Biochemist: The target is a tetratricopeptide repeat protein from Paenibacillus: MTQLERFLAQAYKSILNHDFEQAIQWFDRAIGANPLDADIHFRCSVTCARSGRMDKAVFHASEAVRLDSDTEEYKLQYERLQAREMRLSAVQLFGPGGTIETDNAILAVSLLEQSTAFDPLYGESFVWLASAYEALERYPDALAAVREALALQNDSISTTSLKKWEQRFISKINQSSL

The starting design is a 65-residue minibinder: MKFFFKFFSFSFKRFFKRFLYRKYRKRLRKKLFKFLKKSKNIKDPDSKKFELMKVYFVLKQLDNL

Modelled complex:
Amino acid sequence: MTQLERFLAQAYKSILNHDFEQAIQWFDRAIGANPLDADIHFRCSVTCARSGRMDKAVFHASEAVRLDSDTEEYKLQYERLQAREMRLSAVQLFGPGGTIETDNAILAVSLLEQSTAFDPLYGESFVWLASAYEALERYPDALAAVREALALQNDSISTTSLKKWEQRFISKINQSSL
Amino acid sequence: MKFFFKFFSFSFKRFFKRFLYRKYRKRLRKKLFKFLKKSKNIKDPDSKKFELMKVYFVLKQLDNL
């Protein structure tokens, strides 16, 4: 095994033991030995994101893209991290019970539209987007968003609840056309 | 490219991105089977364990997609 392979083996061993901070230290050593290896940066980014080290996760994802702009997986990782940041920023605009003021709802829609464009596999983002659209009385958009959420399984809200949301938005659309 | 996505609806941008993720999932499944097949033929216990660790990480990547 090469020195690089030994460092990576130690990083993976640390991950198996759920010691993500130790795994990051081993990735730092691997990067020190091979600073221009895009794949090491990519693996480090994935591990940093799992540990909640978002600043390091974004930095190493951007380095992977810079060092190898042809590998689509590196771009997907970077955009997924950006989508997470946009989603978390939008969620903070909501108050207790999911209430949101009009100006904040406009901003939340902008953030969540971009977030779901970068990561359209994260169903919870569509739930927040539907809520933001509803607060703006944009019921056709809210309906489309809740249908996206229904097509994606997510842990934050039940399918039964999302179907109630769907029926509510359909009802609101029908009322406005009468 | 940022300018490219600016000119398309979010519905189309999501569709295109999902296509890229499906392609990535397909590549990960190919890697998974490759690593499993290779691990079966490795006799050295440490080398076999390292190859199986790669399988574990591909499985975790697939769980996130």

Where does it sit?

Structural biologist: Binder helix 2 runs along target E72, E73, L76 and E79 and the stretch around P120, while helix 3 lies against target Y12, I15 and L16. All structures and binding effects here are computed, not measured. Each trial is compared with the parent, the best design so far.

Biochemist: The first trial changes K to F at position 17 and R to E at 27, in helix 2. These form salt bridges with target E79 and E73, respectively. Would binding be better or worse?

Structural biologist: Far worse, by prediction, with no reliable pose. Removing two positive charges and adding a negative one probably suits this acidic patch poorly.

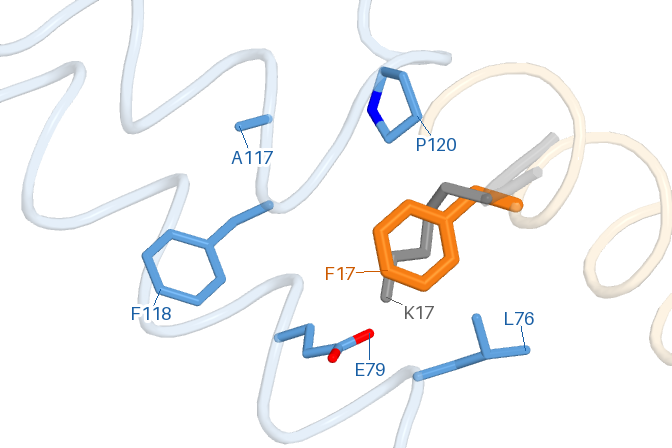
K to F at position 17 near target E79, F118 and P120, with the old side chain gray, the new orange and target residues blue. Only one of the repeated predictions is pictured each time, with dashes for its possible hydrogen bonds; the text counts only contacts that most of the models share.

Biochemist: Take R to H at 27, which pairs with target E73, and F to M at 57, which rests on target Y12 and I15. A better or a worse binder?

Structural biologist: A much worse one in the model, which cannot place it confidently. Histidine is mostly uncharged and methionine lacks a flat ring, so either could be responsible.

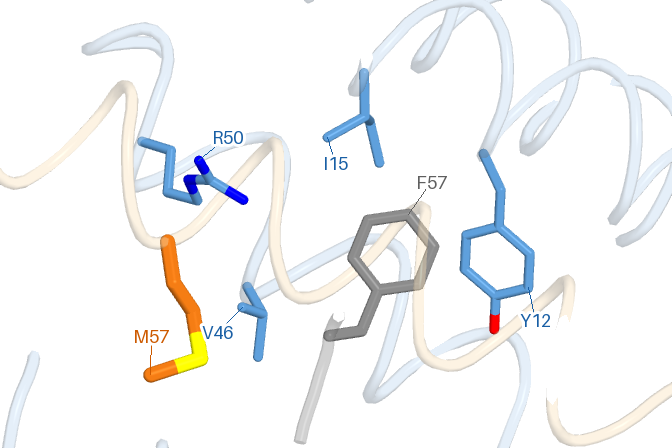
F to M at position 57, overlaid on the parent's pose, with target Y12 and I15.

Biochemist: Summarise the effect of S to K at 11 and K to E at 54. Neither old residue has a steady target contact.

Structural biologist: Enhanced predicted binding, making this the parent. Binder K11 still makes no steady contact, but E54 hydrogen-bonds to target Y12 and forms a salt bridge with R43. Replacing a positive charge with a negative one beside that arginine plausibly helps, though the mutations come together.

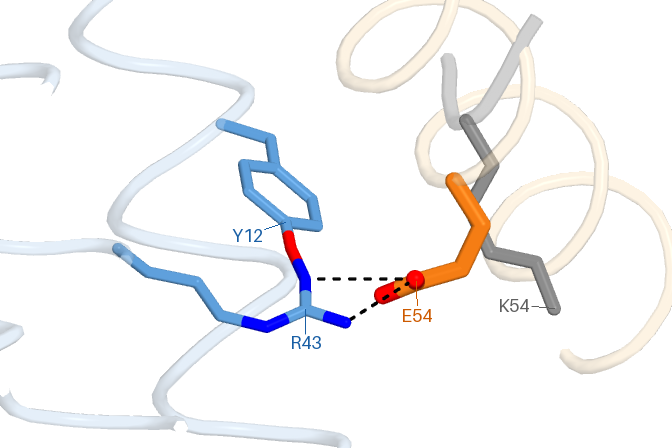
K to E at position 54, with target Y12 and R43.

Biochemist: Can I order R to Q at 14 with D to E at 46 without losing binding? Binder R14 hydrogen-bonds to target T116 and lies against P120 and F126; D46 only grazes target M1.

Structural biologist: No, predicted binding drops sharply, and no dependable pose emerges. The old contacts cannot tell us which mutation matters.

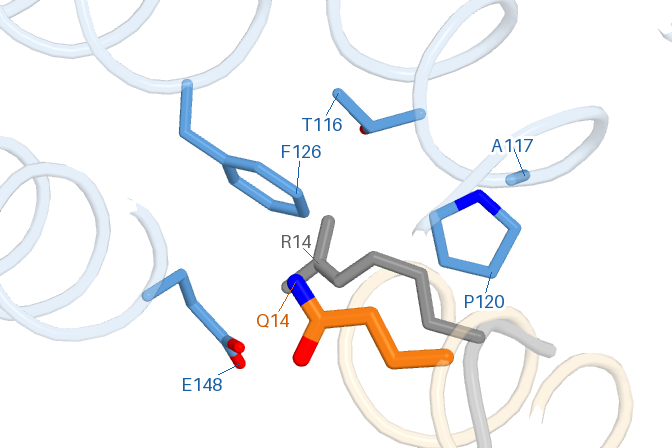
R to Q at position 14, overlaid on the parent's pose, with target T116, P120 and F126.

Biochemist: Next come R to M at 18, L to R at 20, E to D at 54 and Q to R at 61. In order, the old residues contact target P120 and E148, L76, Y12 and R43, and F42. Stickier?

Structural biologist: No, far less sticky as modelled, with no convincing placement. Methionine cannot pair with target E148, and the shorter aspartate may not reach R43, but four mutations obscure the cause.

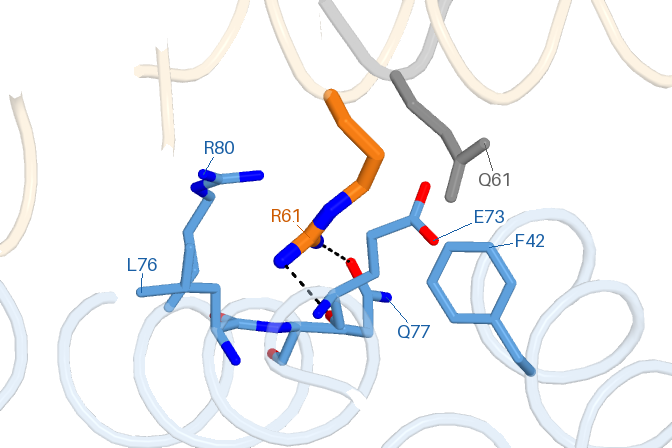
Q to R at position 61, with target F42, E73 and R80.

Biochemist: F to D at 57, where the ring touches target Y12, R43 and V46, plus N to Y at 64, whose backbone hydrogen-bonds to target R80: keep or toss?

Structural biologist: Toss; predicted binding is far worse and the pose uncertain. Putting a charge where a ring was packed is probably costly, though the tyrosine may contribute.

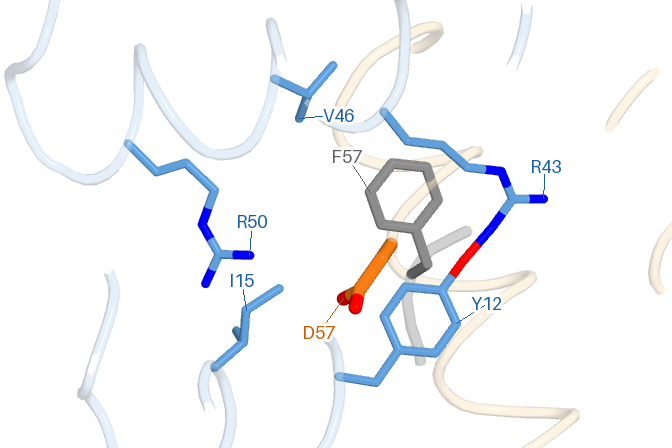
F to D at position 57, overlaid on the parent's pose, with target Y12, R43 and V46.

Biochemist: Suppose we change F to L at 7, R to V at 27, F to L at 50 and Q to M at 61. Binder F7 touches target A144, R27 pairs with E73, F50 covers M1, E5, L8 and A9, and Q61 meets F42. Better or worse?

Structural biologist: Much worse in the prediction, without a trustworthy pose. Losing two rings may matter, as may losing binder R27 again.

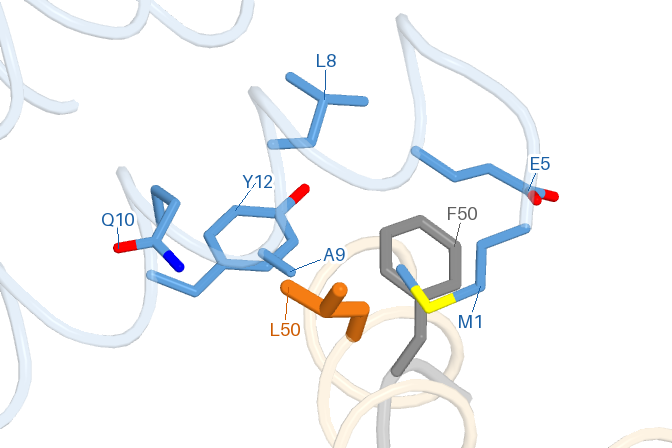
F to L at position 50, overlaid on the parent's pose, with target M1, E5, L8 and A9.

Biochemist: Now R to Q at 14, the residue at target T116, P120 and F126, comes with K to F at 60, which lies against target R50. Is that a better or a worse binder?

Structural biologist: A better binder, computationally, and the new parent. Binder Q14 keeps the arginine's contacts. F60 spreads across target I15, F20, V46, T47 and R50, while binder D63 and N64 gain polar bonds to R50. The ring probably fills a hydrophobic patch and removes repulsion between positive charges. Glutamine at 14 is thus tolerated here, so the earlier loss may reflect the mutation at 46, or the absence of F60.

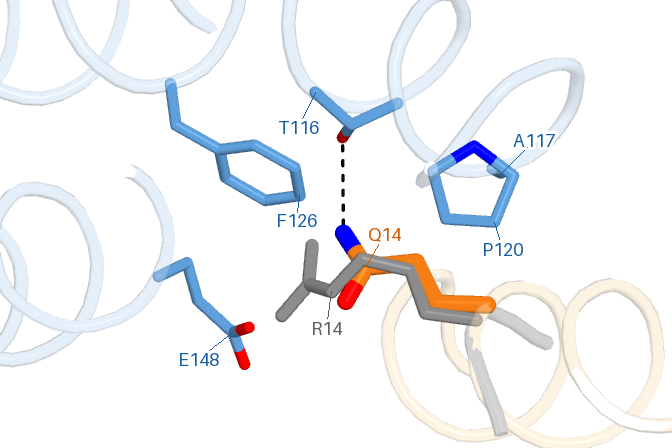
R to Q at position 14, with target T116, P120 and F126.

Biochemist: Sum up K to R at 23, S to M at 47, K to E at 49 and M to L at 53. Only binder M53 has a steady contact, with target Y12.

Structural biologist: Predicted binding is enhanced, and all four pass into the parent. Binder R23 forms a salt bridge with target E72, and E49 with target K13. Binder M47 packs against target M1 and E5, and L53 against A9, Y12 and K13. Matched charges and broader packing could both help; no single mutation can take the credit.

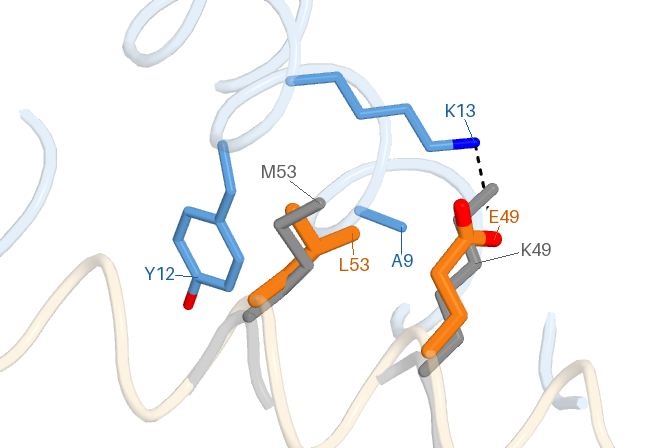
M to L at position 53 and K to E at 49, with target A9, Y12 and K13.

Biochemist: Could I order L to Q at 20 and K to E at 34 without sacrificing binding? Binder L20 touches target E72 and L76; K34 has no lasting contact.

Structural biologist: Yes, predicted binding holds steady, and the parent stays. Binder Q20 keeps both contacts and adds a hydrogen bond to target E72, while E34 remains unengaged. Position 20 apparently accepts a polar residue.

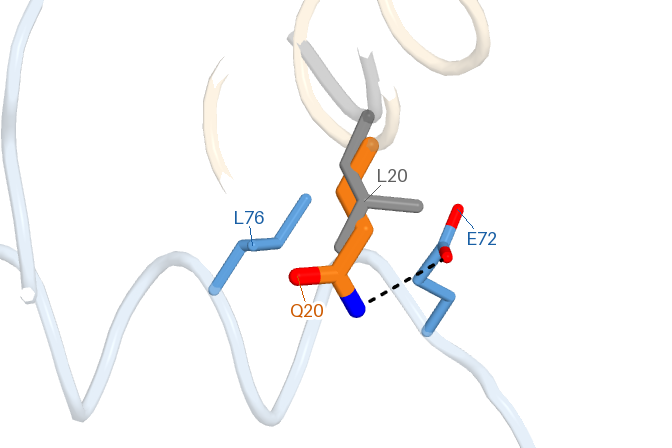
L to Q at position 20, with target E72 and L76.

Biochemist: Do K to G at 17 and L to A at 20 make it stickier? The lysine pairs with target E79 and touches F118 and P120; the leucine meets E72 and L76.

Structural biologist: No, about equally sticky in the model, so the parent is unchanged. Binder G17 only brushes target P120, and A20 still touches L76. Binder K13 takes over target E79 and F118, which may compensate. That suggests losing K17's salt bridge is not the whole explanation for the first trial.

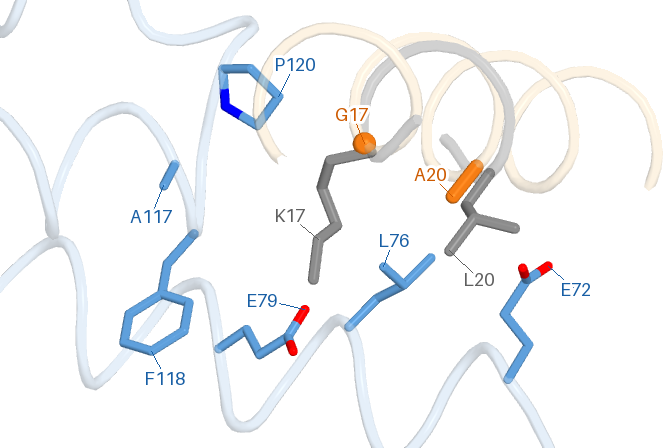
K to G at position 17 and L to A at 20, with target L76, E79 and P120.

Biochemist: Consider K to R at 13, Y to W at 56, F to I at 60 and L to M at 65. Binder K13 touches target A117, Y56 meets I15 and L16, F60 fills the patch around F20, and L65 skims R80. Keep or toss?

Structural biologist: Toss; modelled binding worsens. Binder W56 adds target Y12 and M65 changes little, but R13 has no steady contact and I60 retains only target V46 and R50. Isoleucine may be too small to span the patch.

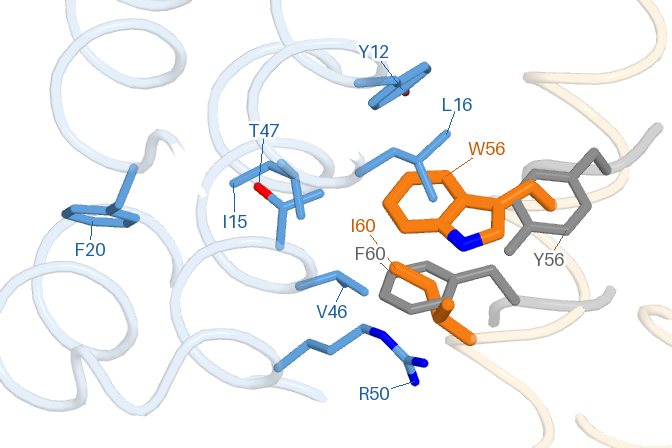
F to I at position 60 and Y to W at 56, with target Y12, I15, F20, V46 and R50.

Biochemist: What about Q to N at 14, Y to N at 21, E to W at 49 and F to N at 60? Binder Q14 bonds to target T116, Y21 sits among L76, R80, P120 and L121, E49 pairs with target K13, and F60 covers its patch. Worse or better?

Structural biologist: Predicted to be far worse, with no credible pose. Two well-packed rings become small polar groups and a salt bridge becomes impossible, so several causes are plausible.

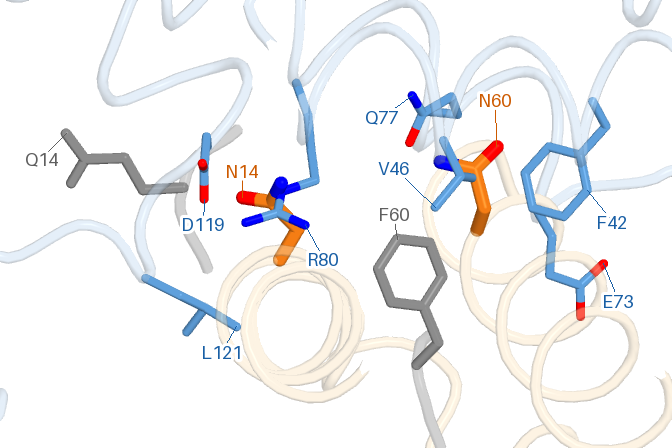
F to N at position 60 and Q to N at 14, overlaid on the parent's pose, with target F42, V46, R80 and L121.

Biochemist: Assess Y to R at 24, which lies on target E73 and L76, with F to Y at 57, which touches target Y12, I15 and R43. A better or a worse binder?

Structural biologist: A far worse one, as computed. Binder R24 gains a salt bridge to target E73 but approaches the positive R80. Binder Y57 keeps its packing and hydrogen-bonds to target R43's backbone. Repulsion or a poorly accommodated hydroxyl may hurt, but these contacts hardly explain so large a drop.

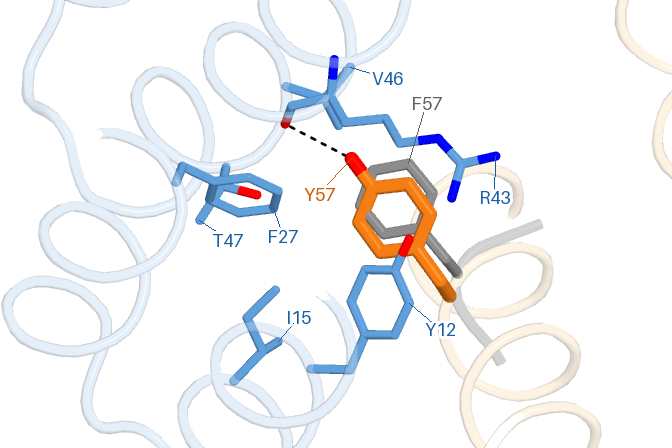
F to Y at position 57, with target Y12, I15 and R43.

Biochemist: Summarise R to K at 18, L to H at 20, R to K at 23 and N to E at 64. The arginines pair with target E148 and E72, respectively; L20 touches E72 and L76, and N64 bonds to R50 and R80.

Structural biologist: Greatly reduced predicted binding. Binder K18 and H20 keep their contacts, and E64 gains salt bridges to target R50 and R80, but K23 lets go of E72. Binder F10, K13 and Q14 also lose contacts with target E113, A117 and T116, so helix 2 may sit less well. Extra salt bridges guarantee nothing.

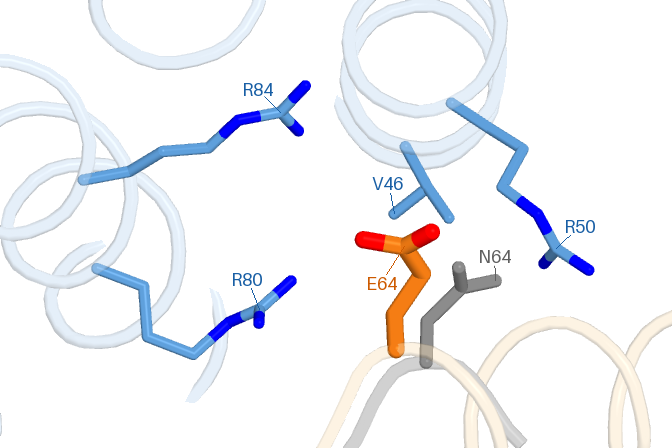
N to E at position 64, with target V46, R50 and R80.

Biochemist: Can I safely order Y to K at 21, R to Y at 23, R to L at 25 and Q to E at 61? Binder Y21 packs between target L76 and P120, R23 pairs with E72, and R25 and Q61 just graze L121 and F42.

Structural biologist: No, binding is expected to fall steeply. Binder K21 and L25 make no steady contact, Y23 merely brushes target E73, and E61 packs against F42 but brings its negative charge near E73. Lost packing and pairing, plus repulsion, probably add up.

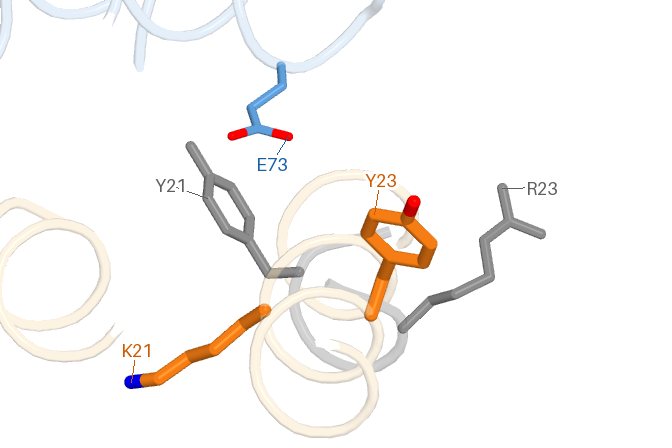
Y to K at position 21 and R to Y at 23, with the parent overlaid on the new pose, near target E73.

Biochemist: Do Y to D at 21 and R to H at 27 make it stickier? Besides its packing, the tyrosine hydrogen-bonds to target L76's backbone; the arginine pairs with E72 and E73.

Structural biologist: No, much less sticky by prediction. Binder D21 pairs with target R80 but packs only against L121, and H27 disengages. One new salt bridge probably cannot replace a well-seated ring and two old ones.

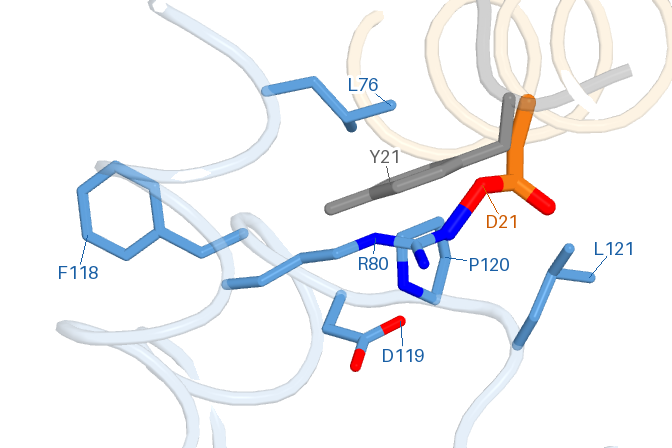
Y to D at position 21, with target L76, R80, P120 and L121.

Biochemist: Which design is best overall?

Structural biologist: The parent from the ninth trial, which is predicted to bind far better than the start and has a confidently modelled interface. Its mutations give it K11, Q14, R23, M47, E49, L53, E54 and F60: MKFFFKFFSFKFKQFFKRFLYRRYRKRLRKKLFKFLKKSKNIKDPDMKEFELLEVYFVLFQLDNL

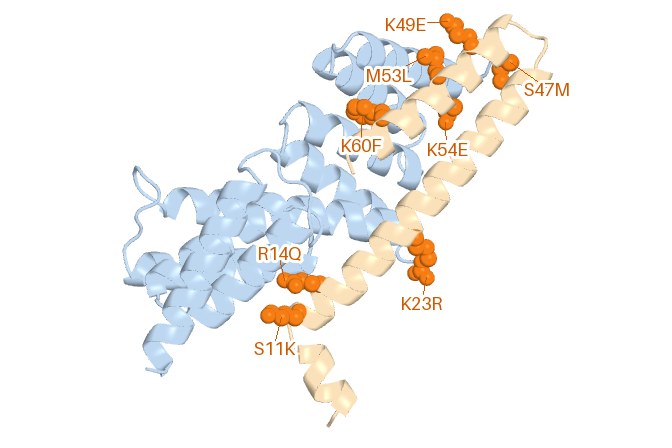
The final complex, with the target pale blue, the binder pale orange and side chains that differ from the start as orange spheres.

Biochemist: So what does this target want?

Structural biologist: The predictions favor aromatic packing flanked by matched charges. On binder helix 2, that means Y21 against target L76 and P120, Y24 on L76, R23 and R27 facing E72 and E73, and R18 facing E148. Position 14 can hydrogen-bond to target T116 with glutamine or arginine. Positions 17 and 20 accept small residues, at least with binder K13 available to reach target E79.

On helix 3, they favor phenylalanine at 57 against target Y12 and I15 and at 60 beside F20 and V46, hydrophobic residues at 47, 50 and 53, and glutamates at 49 and 54 facing target K13 and R43.

They argue against replacing those rings with small or charged residues, giving up binder R27, or placing like charges near target E73 or R80. Since every trial combines mutations, each single-position preference remains an inference.